# Fitting a nanobody to an iron-sulfur cluster assembly protein

How can one binder satisfy charged side chains, oily surfaces and a loop's peptide groups at once? Burying hydrophobic atoms is generally favorable, but a polar group that loses water needs another partner. This is the problem posed by our target, an iron-sulfur cluster assembly accessory protein from Alphaproteobacteria, or possibly one domain of it.

Target sequence: MTHDFSLSSGAKKRISEILSEQNKDTAEKSGVRILVDSGGCNGFQYKFSVDTTNTAEDIIIEEDGAIVIIDKISLDLLKGSELQYEDELMGAHFKIKNPNAASSCGCGNSFSLADEE

Starting nanobody: QVQLQESGGGLVQAGGSLRLSCATSTHFSSLFPMAWFRQAPGKEREFVAVLGASDDRTDYANSVKNRFTISRDNAKNTVYLQMNSLKPEDTAVYYCAALDVLRVDGGRPSFTNWGQGTQVTVSS

Structure prediction before any mutation:
Amino acid sequence: MTHDFSLSSGAKKRISEILSEQNKDTAEKSGVRILVDSGGCNGFQYKFSVDTTNTAEDIIIEEDGAIVIIDKISLDLLKGSELQYEDELMGAHFKIKNPNAASSCGCGNSFSLADEE
Amino acid sequence: QVQLQESGGGLVQAGGSLRLSCATSTHFSSLFPMAWFRQAPGKEREFVAVLGASDDRTDYANSVKNRFTISRDNAKNTVYLQMNSLKPEDTAVYYCAALDVLRVDGGRPSFTNWGQGTQVTVSS
């Protein structure tokens, strides 16, 4: 079963570049962690970091040298989402296209759920 | 977590040259776009030059184009600003900054990592 979370070709390329540079000075395998955390203008926000630790509760997506780490709780909130990378010289960044978001601020980095319990 | 440390500022006569350095704590300068900004007394901080992460694209403010060159030495984790044909109008505190593509502030990427700055004074 796929994890129902995808990486665009631009995101895969950029992640592999970042990880290649990060791994020059360490033997530890690293990945880009995506976390859905409380906060932001709509109650949830995405956070990105480089992480070398993971647990049994982490799902690891490895494609074409890109490694992404997402805990199971965050992944449930990200079903059907795509990680994208905007490649502009002064505005380069990662972003998430999340079909589960009922609303988002103009930045796209925070969201609310349509069917909250 | 990334530390940026500028050096190389000083007093120089008009028409002279100076090279600023921005040391980073790890391979940071090869991971993210790096830029130089400057702030003259009583003025807003302004863009000077930017260097892309992996593709070495560059851009410059019109006021410094063809006089300043931004470059990188990945072996030393250092970004440089070569300043030639200096004018008194170039007098400012020069700041090194990094565009952290992994940190989102307000949903748009921004230069969130800044050095403390180095003073450049150009006498006439």

Every structure and binding outcome here comes from computation, with nothing measured. Numbering is sequential along each chain and follows no antibody scheme.

At the start, the nanobody's CDR1 loop meets the target helix bearing R14 and E21, CDR2 meets the target loop around L89, and CDR3 runs from that loop to the strand bearing F94. Each mutant is made from, and compared with, the best design so far, called the incumbent. Substitutions are always in the binder.

## 1. R57Y and L99M

R57 in CDR2 forms a salt bridge with target D87 and rests on L89. L99 in CDR3 lies against target M90, G91 and A92. Does this mutant bind less well than the starting design?

Prediction: Yes, less well, so the starting design stays. No reliable pose emerges. Tyrosine cannot keep the salt bridge, a plausible cost, but either substitution could be responsible.

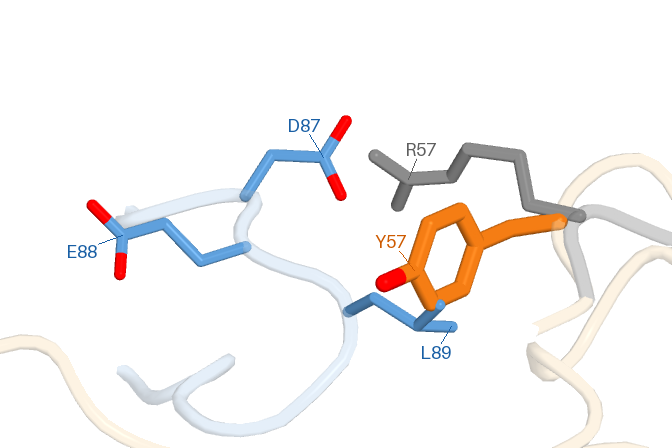
R57Y laid onto the earlier design's pose near target D87, E88 and L89, with the old side chain gray, the new one orange and target residues blue. The close-ups each come from a single predicted structure, whose polar contacts are dashed; the description keeps to bonds found in a majority of the models.

## 2. S29F and P33I

In CDR1, S29 has no consistent target contact and P33 only grazes target L89. What binding outcome is expected?

Prediction: Likely improved, and both substitutions enter the incumbent. I33 packs against target A92, while the F29 backbone hydrogen-bonds to target E21. Neighboring binder F28 gains target E21 and Q22, and the backbone bond to target R14 passes from binder L31 to S30. CDR1 appears to settle differently, though neither substitution can be credited alone.

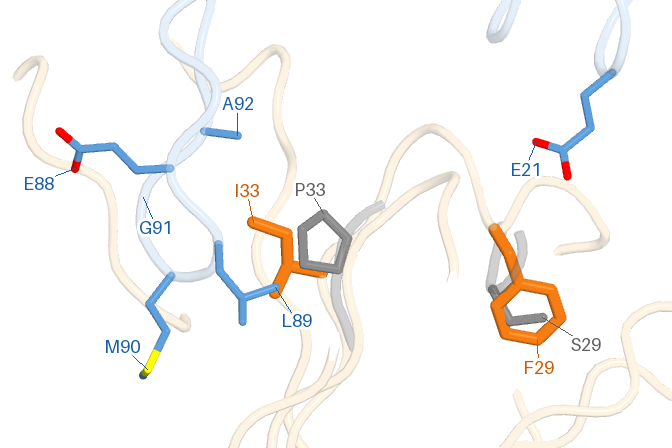
S29F and P33I with target E21 and the loop from E88 to A92.

## 3. L99R

L99 now only brushes target M90, G91 and A92. In what direction, if any, would arginine move binding?

Prediction: Sharply upward, and R99 is carried forward. It hydrogen-bonds to the backbone of target M90 and A92 and packs on G91. Binder S54 also gains contact with target R14. Arginine probably suits this loop because its long side chain delivers hydrogen-bond donors to backbone carbonyls, which leucine cannot do.

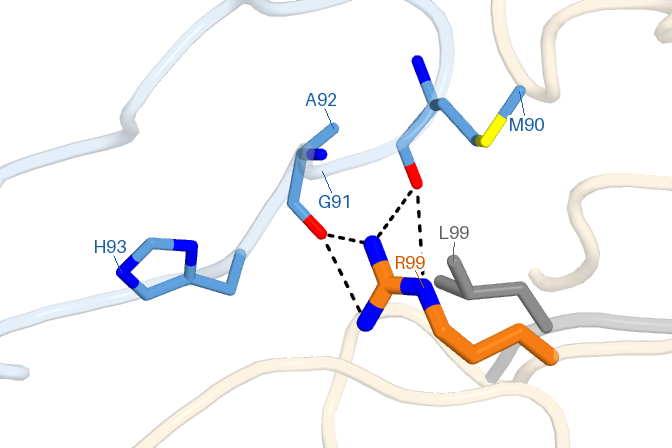
L99R beside target M90, G91, A92 and H93.

## 4. G52M and T58Y

Both CDR2 residues make only glancing contact with target L89. Does this mutant bind less well than the incumbent?

Prediction: Yes, less well, and it is set aside. M52 packs on target L89, while Y58 remains marginal. However, binder R57 loses its packing on target L89, I33 on M90, and S54 on R14. The added bulk may displace useful neighbors.

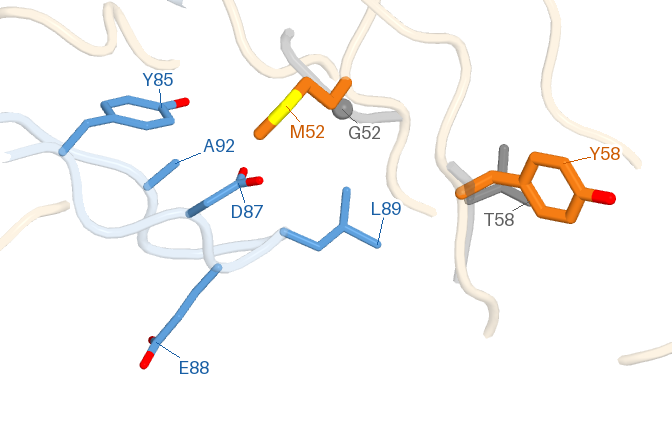
G52M and T58Y near target Y85, D87, L89 and A92.

## 5. L51Q

L51 in CDR2 scarcely reaches target L89. How is glutamine expected to compare?

Prediction: Likely comparable, so the incumbent keeps L51. Q51 is equally peripheral, which may explain the tolerance. Elsewhere, binder F28 gains target I18 and V50, while binder D55 approaches the like-charged target D87.

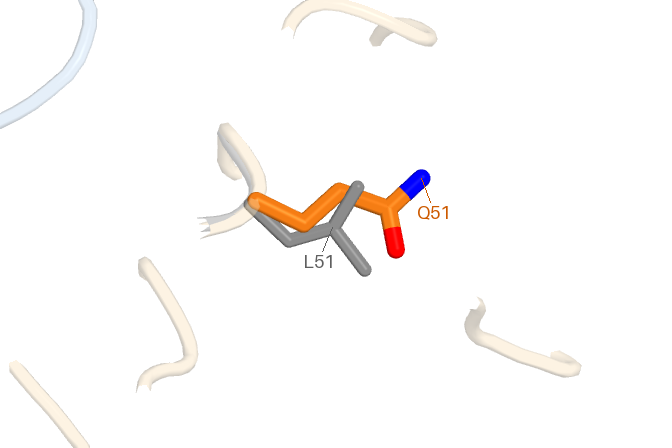
L51Q, with no target residue close enough to be drawn.

## 6. L31R and A53V

L31 in CDR1 packs on target I18, and A53 in CDR2 has no regular partner. Which way, if any, would these substitutions move binding?

Prediction: Upward, and both join the incumbent. R31 keeps the contact with target I18, and V53 packs on target R14. Binder S30 gains packing and a hydrogen bond to the backbone at target E17, and binder H27 replaces F28 against target E21. A closer fit along the helix may be the reason, but the two contributions cannot be separated.

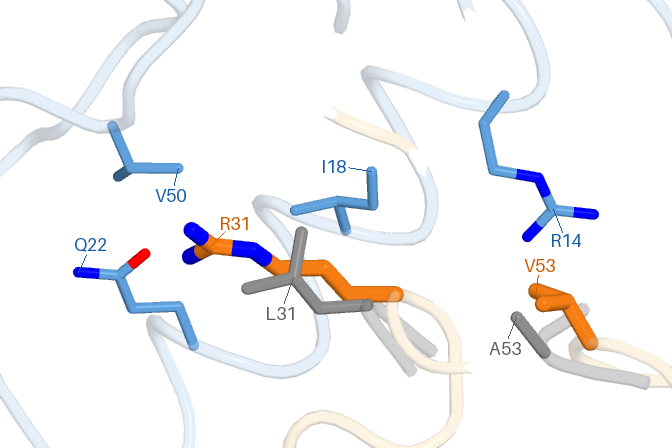
L31R and A53V with target R14, I18, Q22 and V50.

## 7. F28I

F28 in CDR1 rests on target Q22. Does isoleucine make the design bind less well?

Prediction: No, about as well, and the incumbent keeps F28. I28 packs on target E21 and Q22, while binder H27 trades packing on E21 for a hydrogen bond to its backbone. An aromatic ring seems unnecessary here.

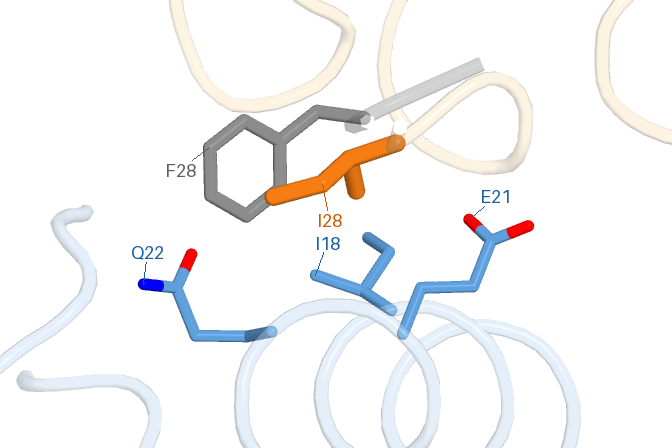
F28I near target I18, E21 and Q22.

## 8. R31V and V53W

R31 lies against target I18, and V53 against target R14. What is the expected outcome for binding?

Prediction: Likely severely impaired, so neither is kept. The mutant has no dependable pose from which to read contacts. Tryptophan may be too large beside the helix, although the loss of R31 could also matter.

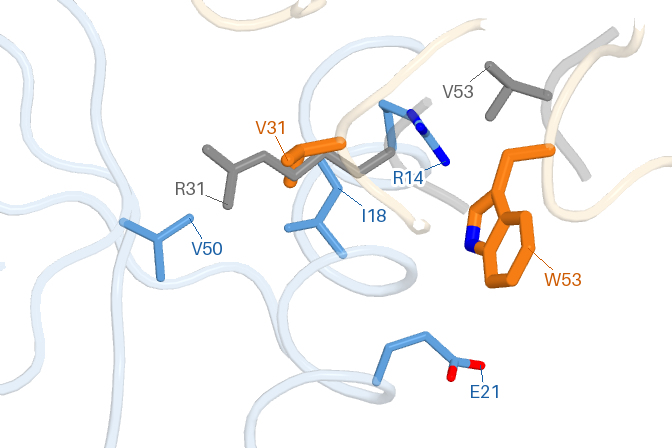
R31V and V53W with target R14, I18, E21 and V50.

## 9. L102Q

L102 in CDR3 packs on target strand residues F48, S49 and F94. In what direction, if any, would glutamine move binding?

Prediction: Steeply downward, and L102 stays. The complex cannot be modelled with confidence. Glutamine is roughly as large as leucine, so the likely problem is placing a polar amide against two phenylalanine rings.

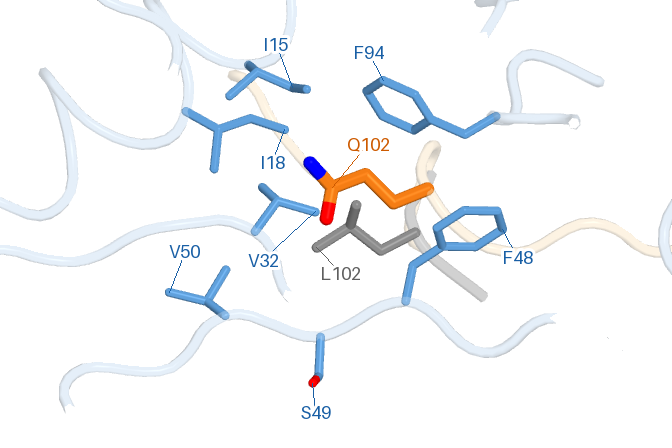
L102Q laid onto the earlier design's pose among target I18, V32, F48, S49, V50 and F94.

## 10. V101L and L102T

V101 in CDR3 touches target Y85 and A92, and L102 touches target F48, S49 and F94. Does this mutant bind less well?

Prediction: Yes, far less well, and the incumbent stands. L101 retains only target A92. T102 shifts to target I18 and V50, and binder residues 102 and 104 form backbone hydrogen bonds with target S49 and F48. These bonds apparently cannot offset the lost packing on aromatic residues.

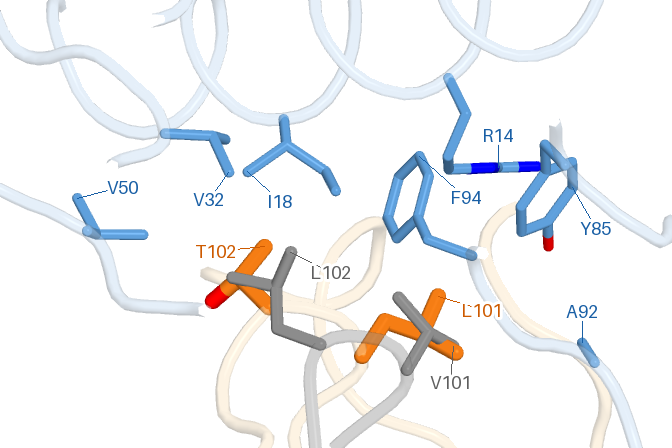
V101L and L102T near target I18, V50, Y85, A92 and F94.

## 11. R31V and S54E

R31 packs on target I18, while S54 in CDR2 hydrogen-bonds to target R14. How is this pair expected to compare with the incumbent?

Prediction: Likely impaired, so it is dropped. V31 still reaches target I18, but E54 hardly meets target R14, and binder S30 loses target E17. Opposite charges do not guarantee a salt bridge, and glutamate may be poorly placed for one. Either substitution could contribute.

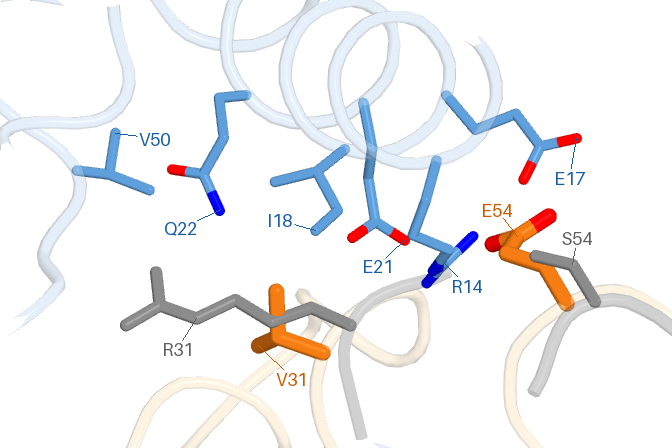
R31V and S54E near target R14, E17, I18 and E21.

## 12. F28Y and R99F

F28 contacts target Q22. R99 bonds to the backbone of target M90 and A92 and packs on G91. Which way, if any, would binding move?

Prediction: Far downward, leaving the incumbent unchanged. Y28 adds packing on target E21 and D25 and a hydrogen bond to D25. F99 packs on target G91 and A92 but has no side-chain donors. Given mutant 3, the lost backbone bonds are the likelier cause.

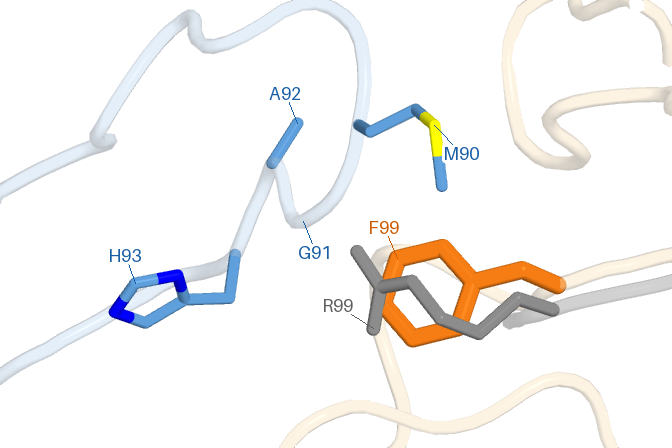
R99F beside target M90, G91, A92 and H93.

## 13. L102P and R108K

L102 sits against target F48, S49 and F94, whereas R108, also in CDR3, has no lasting target contact. Does this mutant bind less well?

Prediction: Yes, much less well, and neither substitution is retained. K108 also stays clear of the target. P102 touches target I18, V50 and F94 but no longer packs on F48 or S49. Proline's short ring and constrained backbone probably fit this surface poorly.

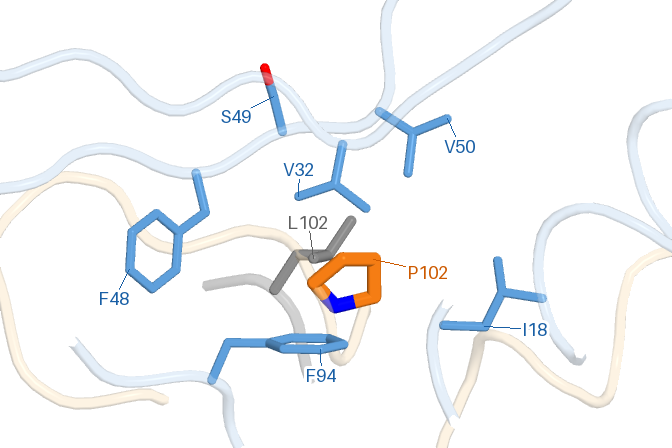
L102P among target I18, F48, V50 and F94.

## 14. F29K and L102A

F29 bonds through its backbone to target E21, and L102 covers target F48, S49 and F94. What binding outcome is expected?

Prediction: Likely impaired, so the incumbent remains. K29 packs on target E21 without a salt bridge. A102 forms a backbone bond with target S49 but gives up leucine's packing, a probable cost. The contacts do not explain why this decline is milder than in mutants 10 and 13.

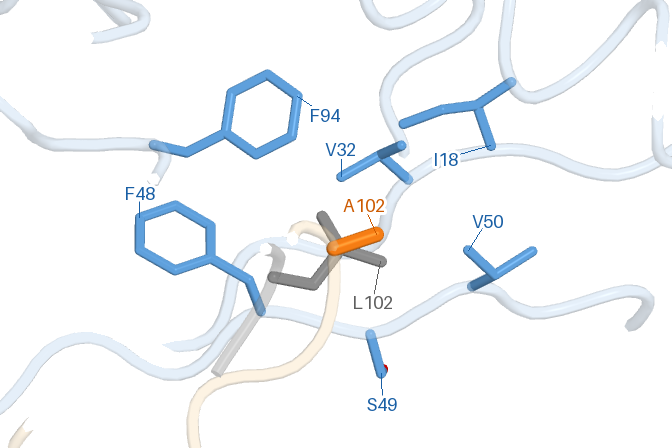
L102A near target F48, S49, V50 and F94.

## 15. R31F and L102F

R31 meets target I18, and L102 meets target F48, S49 and F94. In what direction, if any, would two phenylalanines move binding?

Prediction: Strongly downward, and the mutant is discarded. F31 packs on target I18 and V50, and F102 on target V32, F48, V50 and F94. Yet binder F29 and S30 lose hydrogen bonds to target E21 and E17, respectively. One or both rings may push CDR1 out of position.

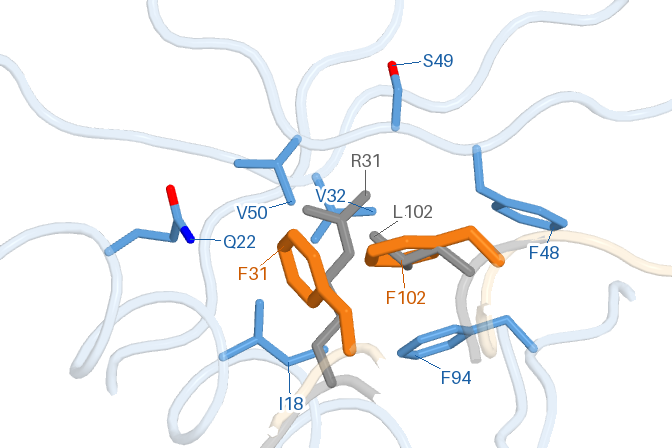
R31F and L102F with target I18, V32, F48, V50 and F94.

## 16. V53Y

V53 packs on target R14. Does tyrosine make the design bind less well?

Prediction: Yes, far less well, so V53 stays. Y53 still touches target R14, but binder S30 loses target E17, and binder H27 loses its packing on target E21. Together with mutant 8, this suggests that a large ring here disturbs the fit along the helix.

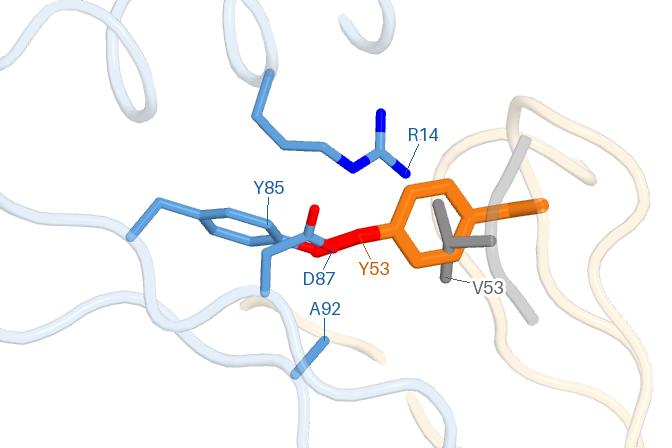
V53Y near target R14, Y85, D87 and A92.

## 17. S30W and V50A

S30 in CDR1 hydrogen-bonds with target R14, E17 and E21. Binder V50 in CDR2 packs on target L89 and M90. What is the expected outcome?

Prediction: Likely impaired, and the incumbent holds. W30 packs on target R14, E17 and I18 but loses serine's hydrogen bonds, while A50 keeps only target M90. Binder V53 and S54 also lose target R14. Both the broken polar network and the reduced loop packing may contribute.

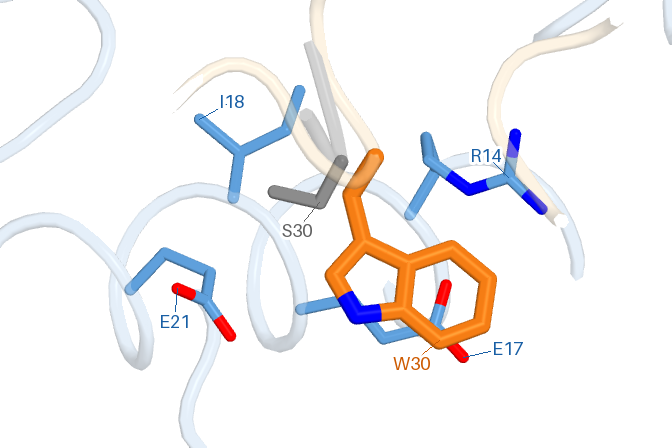
S30W against target R14, E17, I18 and E21.

## What this target wants

The best design is mutant 6, carrying S29F, L31R, P33I, A53V and L99R. It has a confidently modelled interface and is predicted to bind far better than the start.

Final nanobody: QVQLQESGGGLVQAGGSLRLSCATSTHFFSRFIMAWFRQAPGKEREFVAVLGVSDDRTDYANSVKNRFTISRDNAKNTVYLQMNSLKPEDTAVYYCAARDVLRVDGGRPSFTNWGQGTQVTVSS

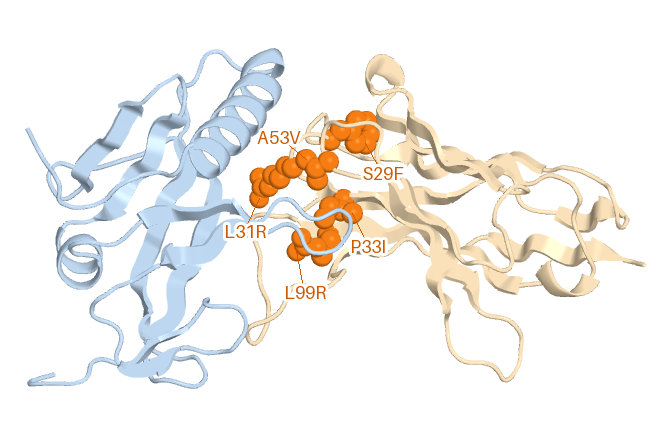
The final complex, with the target pale blue, the binder pale orange and side chains that differ from the start as orange spheres.

The predictions most clearly favor two CDR3 residues: arginine at 99, to bond with the backbone of target M90 and A92, and leucine at 102, to pack on target F48 and F94. Every mutant replacing L102 fares worse, although only L102Q tests that position alone.

Along the target helix, they favor a small hydrogen-bonding residue at binder position 30, serine at 54, and a compact side chain such as valine at 53. Binder F29, R31 and I33 are worth keeping, though each is supported only in combination. At the target loop, the favored design retains binder R57 for the salt bridge with D87, and hydrophobic I33, F47, V50 and F111 around target M90. Binder positions 28 and 51 tolerate isoleucine and glutamine, respectively.

The predictions argue against large aromatics at binder position 53, a polar side chain at 102, and extra packing that costs the hydrogen bonds to the target's helix or loop.